A nanobody against a ferredoxin subunit

A phenylalanine on a β-strand is the landmark of this site on the non-heme iron oxygenase ferredoxin subunit from Pseudomonadota. Around it lie other strand residues and loops rich in small and acidic side chains. All structures and binding effects described here are computed, and none is measured.

Target sequence: MVETAVLCPVADIPEGEIRAEFLPNGTVIALYKVDGDIYATEDTCTHGAASLSEDGTLKGKVVECSWHNGCFDITTGEACASPCSEALRTYPVKIVGGIINVEYEGS

Starting nanobody (VHH) sequence: DVQLVESGGGLVQPGGSLRLSCAASGRTSSSILMGWFRQAPGKEREFVVAIGRKGTARDAVSLEGRFTISRDNAKNTVYLQINSLRPEDTAVYYCASSSLRRHGNYIPEDTYDYWGQGTLVTVSS

Backbone model:
């Protein structure tokens, strides 16, 4: 079942920051702020077991994993030109009253 | 290596409160995630609450917000405030830490790399 998590104010995230957040189902996600917009993916790099919020670098709408040189489009989760990485799971984001909300699969 | 030492357990009356502490030492810079688990007599150890390095926290839904975690990174210490204690909260409480490099879920025990020895909380009737 699709559920909604109420997370944090948009204003709490600096531009260009990757921030970890906790979903009620146990999933750790990464939030990205680019040009004032918020995007969400799973936090664990599919190329290797690295945390994107701790070890990733955001360049525009592309996040790079420093451990395994993977890169992903944060809007779609798709690996860049590399054919060897699975896509990241993405999560729909809605801003309600300045507060970030994320849709996810419940239990 | 990270060493974790819990304290603050004891005997309390129903409806009372306790504050548990977990002091971390060693390679504490690797502790992205800190959490509390508990094990009641005859039951499996279960997730209670977790907190990230920047203070993002989430407790188990079944606990109805009675458990509040906080983290003081300067002291490498995590605190668990337990309010409105009930007999079912009687358990050994364990502190745990994780680098979040194994997988991206904060609930399972296997996410956590290091564990304390536990502190006993007993809620009398």
């Amino acid at each position: 079942m699709v559920e909604t998590a109420v997370l944090c104010p948009v204003a709490d995230i600096p531009e260009g920051e990757i921030r970890a957040e906790f979903l009620p189902n146990g999933t750790v996600i990464a939030l990205y702020k680019v040009d004032g917009d918020i995007y969400a993916t799973e936090d664990t790099c599919t190329h290797g077991a690295a945390s994107l919020s701790e070890d990733g670098t955001l360049k525009g709408k592309v996040v790079e994993c420093s451990w395994h040189n993977g890169c992903f489009d944060i809007t779609t989760g798709e690996a860049c030109a590399s054919p060897c990485s699975e896509a990241l799971r993405t999560y729909p984001v809605k801003i309600v009253g300045g507060i970030i909300n994320v849709e996810y699969e419940g239990s | 290596d990270v060493q974790l030492v819990e304290s603050g357990g004891g005997l309390v009356q129903p409806g009372g409160s306790l504050r548990l502490s977990c002091a971390a030492s060693g390679r504490t810079s690797s502790s992205i995630l800190m959490g509390w688990f508990r094990q009641a007599p005859g039951k499996e150890r279960e997730f209670v609450v977790a907190i990230g390095r920047k203070g993002t926290a989430r407790d188990a839904v079944s606990l109805e917000g009675r458990f509040t975690i906080s983290r003081d990174n300067a002291k490498n210490t995590v605190y668990l405030q337990i309010n409105s204690l009930r007999p079912e909260d009687t358990a050994v409480y364990y502190c745990a830490s994780s680098s979040l490099r194994r997988h991206g879920n904060y609930i399972p025990e296997d996410t956590y790399d290091y564990w304390g020895q536990g502190t006993l909380v007993t809620v009398s009737s």

Residues are numbered sequentially along each chain, without an antibody numbering scheme. Every replacement is in the nanobody, and each mutant is compared with the parent, the best design up to that point.

The first mutant, p.Arg101Phe in CDR3, is predicted to destabilize the complex severely. The parent's arginine forms a salt bridge with target Asp55 and lies against target Trp67. Phenylalanine keeps a flat surface but has no charge to offer the aspartate. The mutant has no reliable modelled pose, so blaming the missing charge is only an inference.

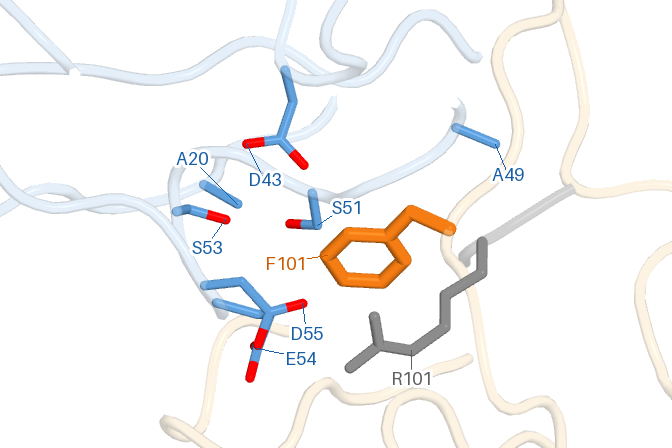
The p.Arg101Phe replacement near target Glu54 and Asp55, with the old side chain gray, the new one orange and target residues blue. Only one of the repeated predictions is pictured each time, with dashes for its possible hydrogen bonds; some don't hold up in repeat predictions, and the text doesn't count them.

In CDR2, p.Arg58Trp is expected to reduce affinity sharply. Arg58 runs along target Phe22, Leu23 and Pro24 and hydrogen-bonds to the Phe22 backbone. The mutant cannot be placed with confidence; a rigid indole may be unable to follow the path of the flexible arginine.

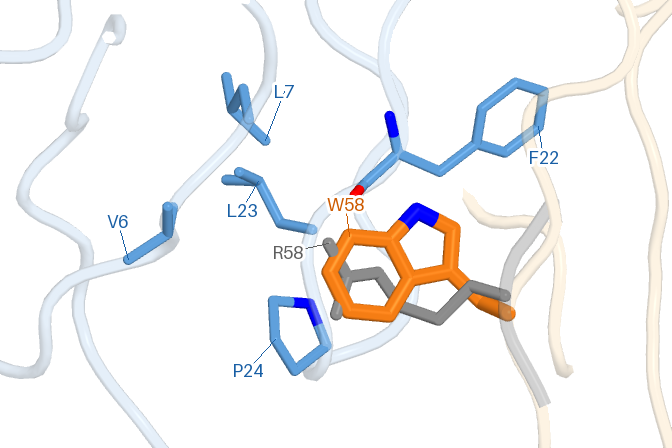
The p.Arg58Trp replacement beside target Phe22, Leu23 and Pro24.

With p.Asn105Asp in CDR3, the complex is predicted to be destabilized. Both side chains rest against target Gly26, but elsewhere nanobody Lys54 trades its salt bridge to target Glu17 for contact with target Arg19, and nanobody Arg101 leaves target Trp67. Extra negative charge may suit this acidic target poorly, though the local contact does not explain the result.

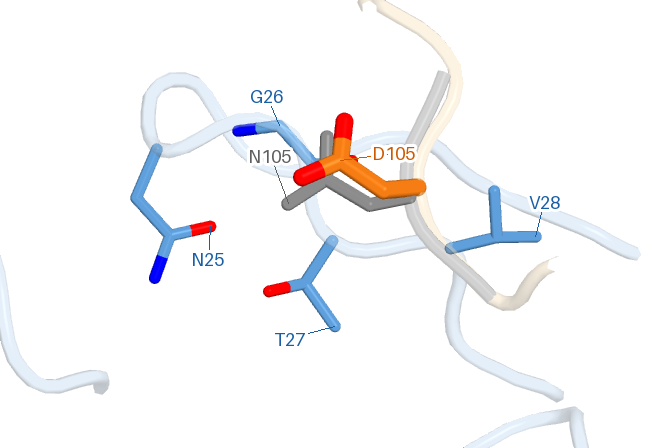
The p.Asn105Asp replacement near target Asn25, Gly26 and Thr27.

The CDR1 replacement p.Ile32Tyr is expected to enhance affinity. Like isoleucine, tyrosine lies against target Glu54, and its broad ring and hydroxyl plausibly suit this polar loop better. The gain comes even though nanobody Lys54, Leu100 and Arg101 lose their contacts with target Glu17, Val28 and Trp67, respectively. This mutant becomes the parent.

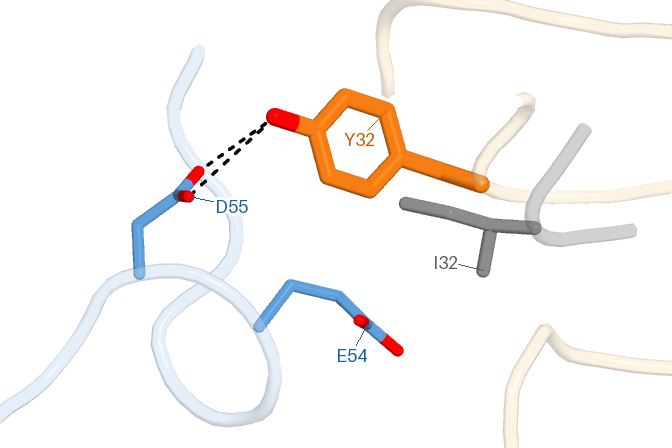
The p.Ile32Tyr replacement near target Glu54 and Asp55.

Together, p.Leu33Val in CDR1 and p.Arg53Asn and p.Arg58Met in CDR2 are predicted to destabilize the complex greatly. In the parent, Leu33 and Arg58 both touch target Phe22, while Arg53 forms a salt bridge with target Glu54. The mutant shortens the leucine and removes both positive charges. No dependable pose emerges, and the loss cannot be assigned to one replacement.

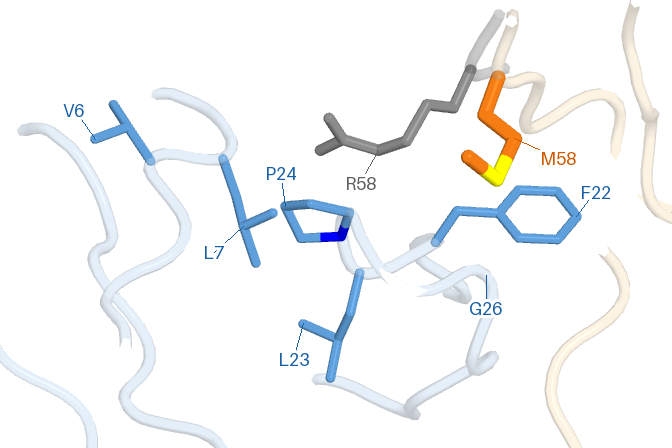
The p.Arg58Met replacement near target Phe22, Leu23 and Pro24.

For p.Gly104Phe in CDR3, predicted affinity is essentially unchanged. Glycine makes a backbone-to-backbone hydrogen bond with target Val28, whereas phenylalanine meets that residue through its ring. Nanobody Leu100 also gains contact with target Ala50 and Ser51, and nanobody Arg102 bonds to the target Thr46 backbone. Gains and losses appear to cancel, and the parent stays.

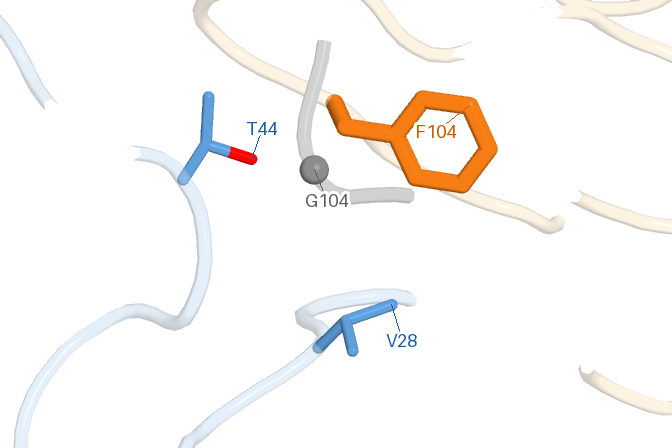
The p.Gly104Phe replacement beside target Val28 and Thr44.

The CDR2 mutant p.Gly52Leu is expected to have reduced affinity. Glycine only grazes target Phe22; leucine makes full contact, and nanobody Ala50 now reaches the ring too. However, nanobody Thr56 leaves target Glu21, Arg58 leaves target Leu23, and Gly104 loses its backbone bond to target Val28. The added bulk seems to cost more than it returns in this setting.

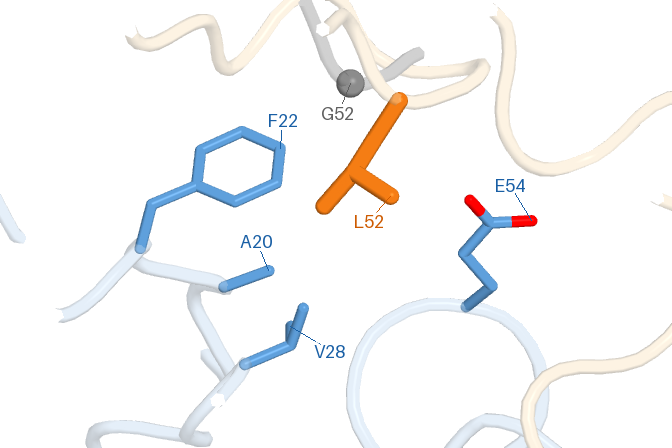
The p.Gly52Leu replacement among target Ala20, Phe22 and Val28.

Combining p.Gly52Leu, p.Ala57Thr and p.Gly104Phe is predicted to stabilize the complex. Leu52 now touches target Val28 as well as Phe22, and Phe104 also covers Val28. Thr57, in CDR2, only brushes target Phe22, as alanine did. Nanobody Ala50, Lys54 and Leu100 gain contact with target Phe22, Glu54 and Thr44, respectively, while Arg58 leaves target Leu23.

Neither Leu52 nor Phe104 helps alone, so they may cooperate in a hydrophobic cluster that no longer needs the glycine's backbone bond. A contribution from Thr57 cannot be excluded. All three replacements pass into the new parent.

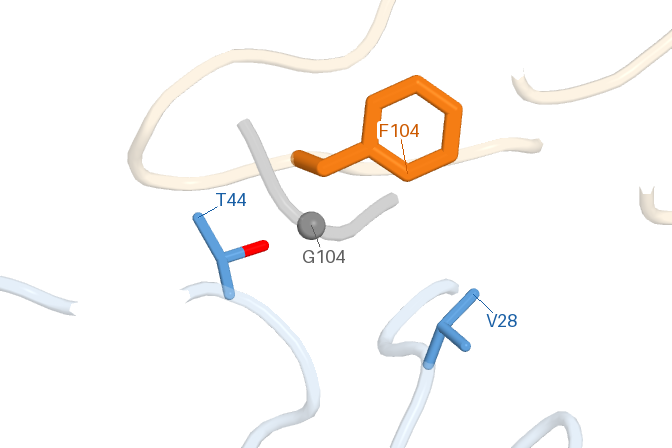
The p.Gly104Phe replacement of the triple mutant, with target Val28 and Thr44.

A mutant carrying p.Leu33Ile, p.His103Asp and p.Ile107Leu is expected to reduce affinity drastically. In the parent, Leu33 touches target Phe22 and, in CDR3, Ile107 touches target Gly26 while His103 has no stable partner. Two side chains change their branching and one becomes acidic. With no trustworthy pose, this mutant alone cannot show which matters.

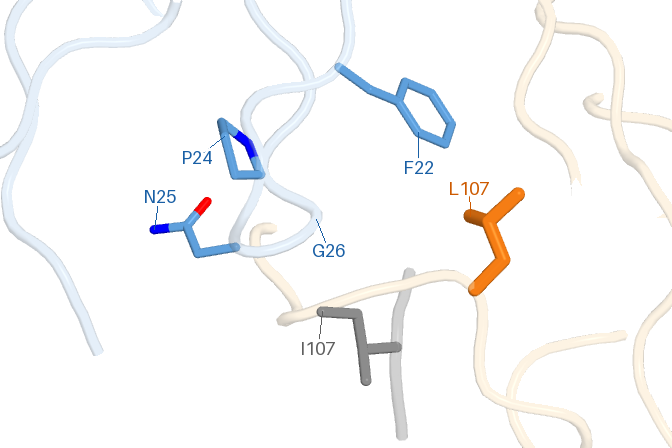
The p.Ile107Leu replacement near target Pro24, Asn25 and Gly26.

The set p.Arg53His, p.Arg102Ser and p.Asn105Ser is predicted to destabilize the complex strongly. His53 hydrogen-bonds to target Glu54 but lacks the arginine's salt bridge. In CDR3, Ser102 gives up the salt bridge to target Glu86 and only skims target Thr44 to Thr46, and Ser105 loses a hydrogen bond to the target Asn25 backbone. New bonds, including one from nanobody His103 to Glu86, do not compensate. Lost charge pairing is a likely cause, though no replacement is isolated.

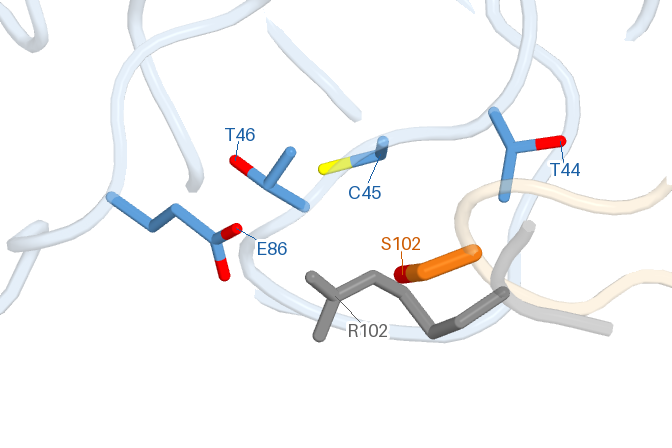
The p.Arg102Ser replacement near target Thr44, Cys45, Thr46 and Glu86.

On its own, p.Leu33Ile is expected to reduce affinity by a large margin. Leucine reaches target Phe22, but isoleucine holds no lasting contact with the target. Nanobody Tyr32, Leu52 and Thr56 also let go of target Glu54, Val28 and Glu21, respectively. Branching next to the backbone probably fits badly here, which could also account for the earlier mutants containing Val33 or Ile33.

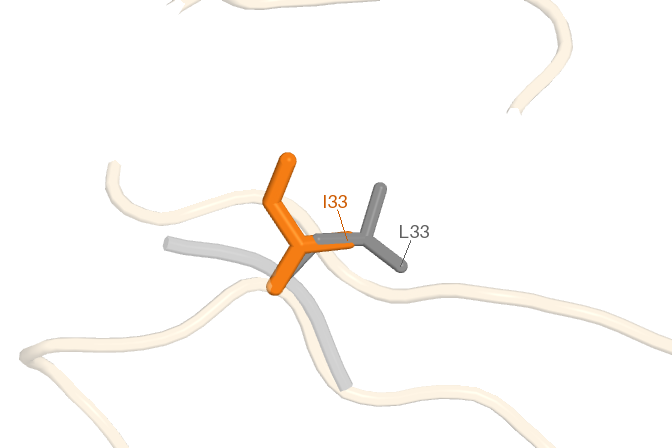
The p.Leu33Ile replacement, with the old binder laid onto the new pose and no target residue near enough to draw.

In CDR3, p.Asp110Glu is predicted to leave the stability of the complex about the same. Neither side chain engages the target consistently, and the charge is conserved. The parent keeps Asp110.

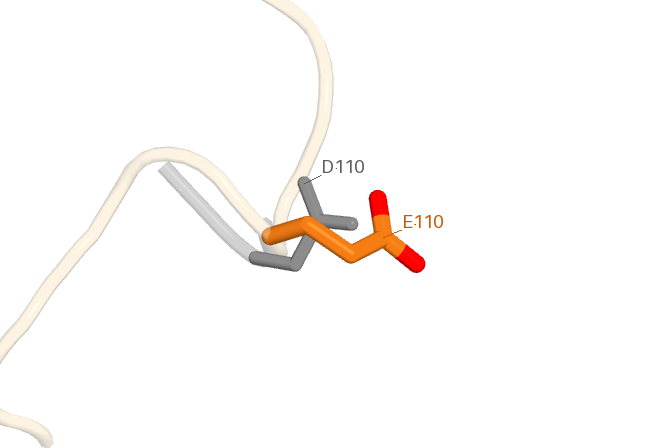
The p.Asp110Glu replacement, with no target residue near enough to draw.

Making p.Tyr32His, p.Ala50Thr and p.Arg102Val together is expected to reduce affinity steeply. The parent's Tyr32 now hydrogen-bonds to target Asp43 and lies against target Ser51 and Glu54. Its Ala50, in CDR2, touches target Phe22, and its Arg102 pairs with target Glu86. A shorter ring, crowding near Phe22 or the lost charge could each contribute, but the mutant's pose is too uncertain to tell.

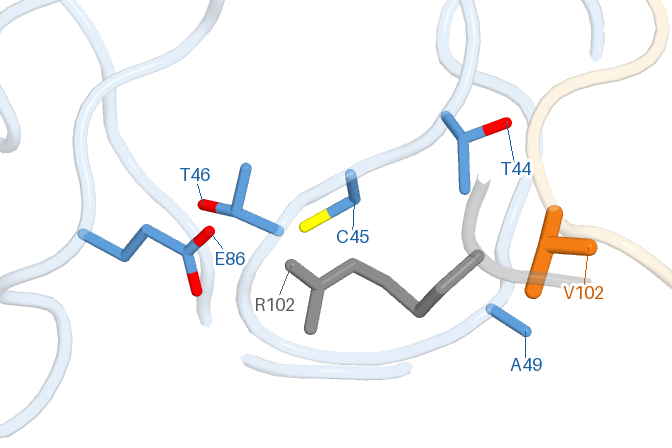
The p.Arg102Val replacement near target Thr46 and Glu86, with the mutant laid onto the parent's pose.

Taken alone, p.Ile107Leu has no appreciable effect on expected affinity. Either isomer rests against target Gly26, so exact shape seems unimportant here, and this replacement is an unlikely culprit in the earlier triple mutant. Ile107 is retained.

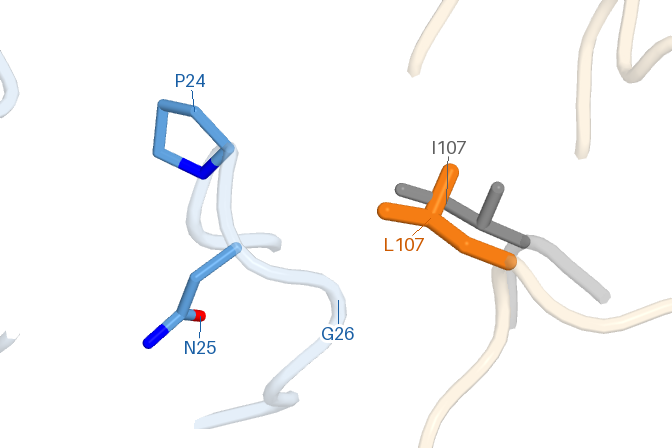
The p.Ile107Leu replacement beside target Pro24, Asn25 and Gly26.

The combination of p.Leu52Ile, p.Lys54Arg and p.Leu100Thr is predicted to destabilize the complex substantially. Ile52 keeps target Phe22 but misses Val28. Arg54, in CDR2, stays against target Glu54 without the lysine's hydrogen bond to the target Ser53 backbone. In CDR3, Leu100 nestles among target Thr44, Ala49, Ala50 and Ser51, whereas Thr100 makes only a hydrogen bond to the Ala49 backbone. Each position loses something, so none can be singled out.

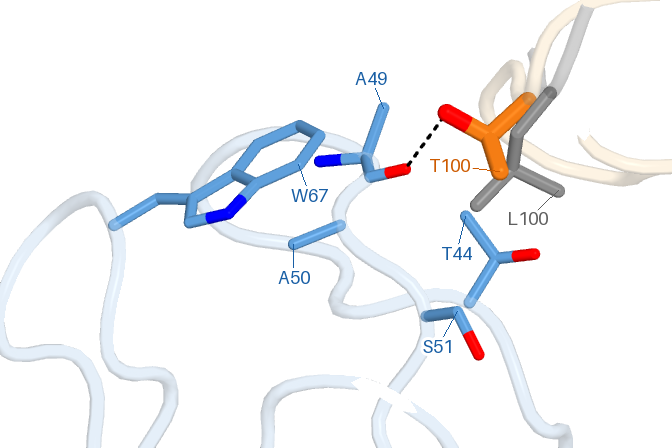
The p.Leu100Thr replacement near target Thr44, Ala49, Ala50 and Ser51.

With p.Leu100Val, predicted affinity stays roughly level. Valine keeps the leucine's contacts with target Thr44, Ala49, Ala50 and Ser51, while nanobody Arg101 and His103 gain hydrogen bonds to target Thr44 and Glu86. Valine and threonine are similar in shape, which suggests that nonpolar character preserves this packing. The parent is unchanged.

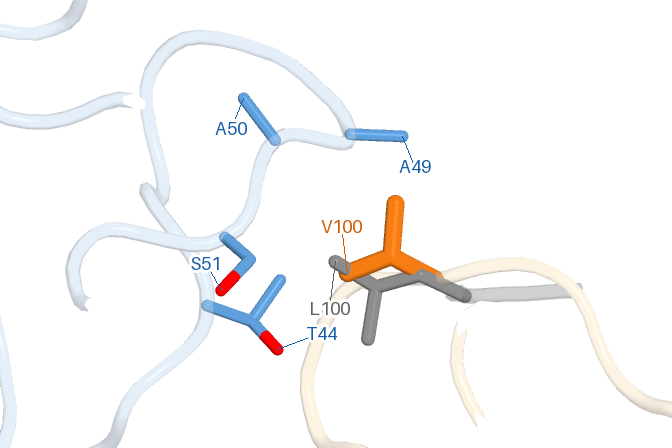
The p.Leu100Val replacement among target Thr44, Ala49, Ala50 and Ser51.

The best design overall carries p.Ile32Tyr, p.Gly52Leu, p.Ala57Thr and p.Gly104Phe. It has a confidently modelled interface and is expected to have much higher affinity than the starting nanobody.

Final nanobody sequence: DVQLVESGGGLVQPGGSLRLSCAASGRTSSSYLMGWFRQAPGKEREFVVAILRKGTTRDAVSLEGRFTISRDNAKNTVYLQINSLRPEDTAVYYCASSSLRRHFNYIPEDTYDYWGQGTLVTVSS

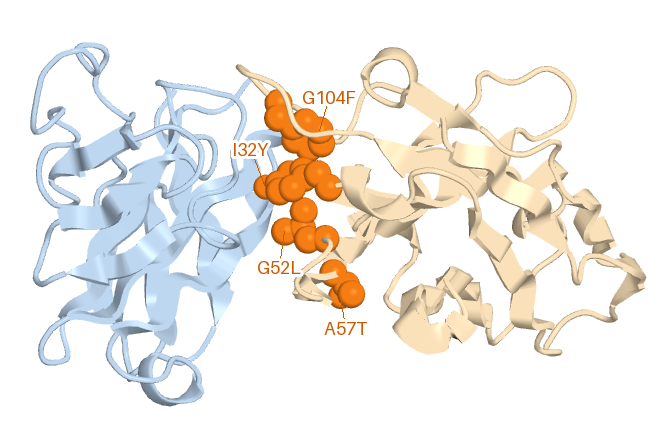
The final complex, with the target pale blue, the nanobody pale orange and side chains that differ from the start as orange spheres.

The predictions favor a close hydrophobic fit around target Phe22 and Val28. Nanobody Leu33, Ala50, Leu52, Thr56, Arg58 and Tyr106 surround the phenylalanine, and Leu52 and Phe104, favorable only in their combination with Thr57, cover the valine. Tyr106 and Asn105 also hydrogen-bond to the target backbone between Leu23 and Gly26. On the target's loops, the models favor tyrosine at nanobody position 32, leucine or valine at 100, and positive side chains at 53 and 102 facing target Glu54 and Glu86.

The predictions argue against β-branching at nanobody position 33, tryptophan at 58, phenylalanine in place of Arg101, aspartate at 105, and leucine at 52 without its companion replacements. Conservative changes at 107 and 110 appear tolerated but bring no predicted gain.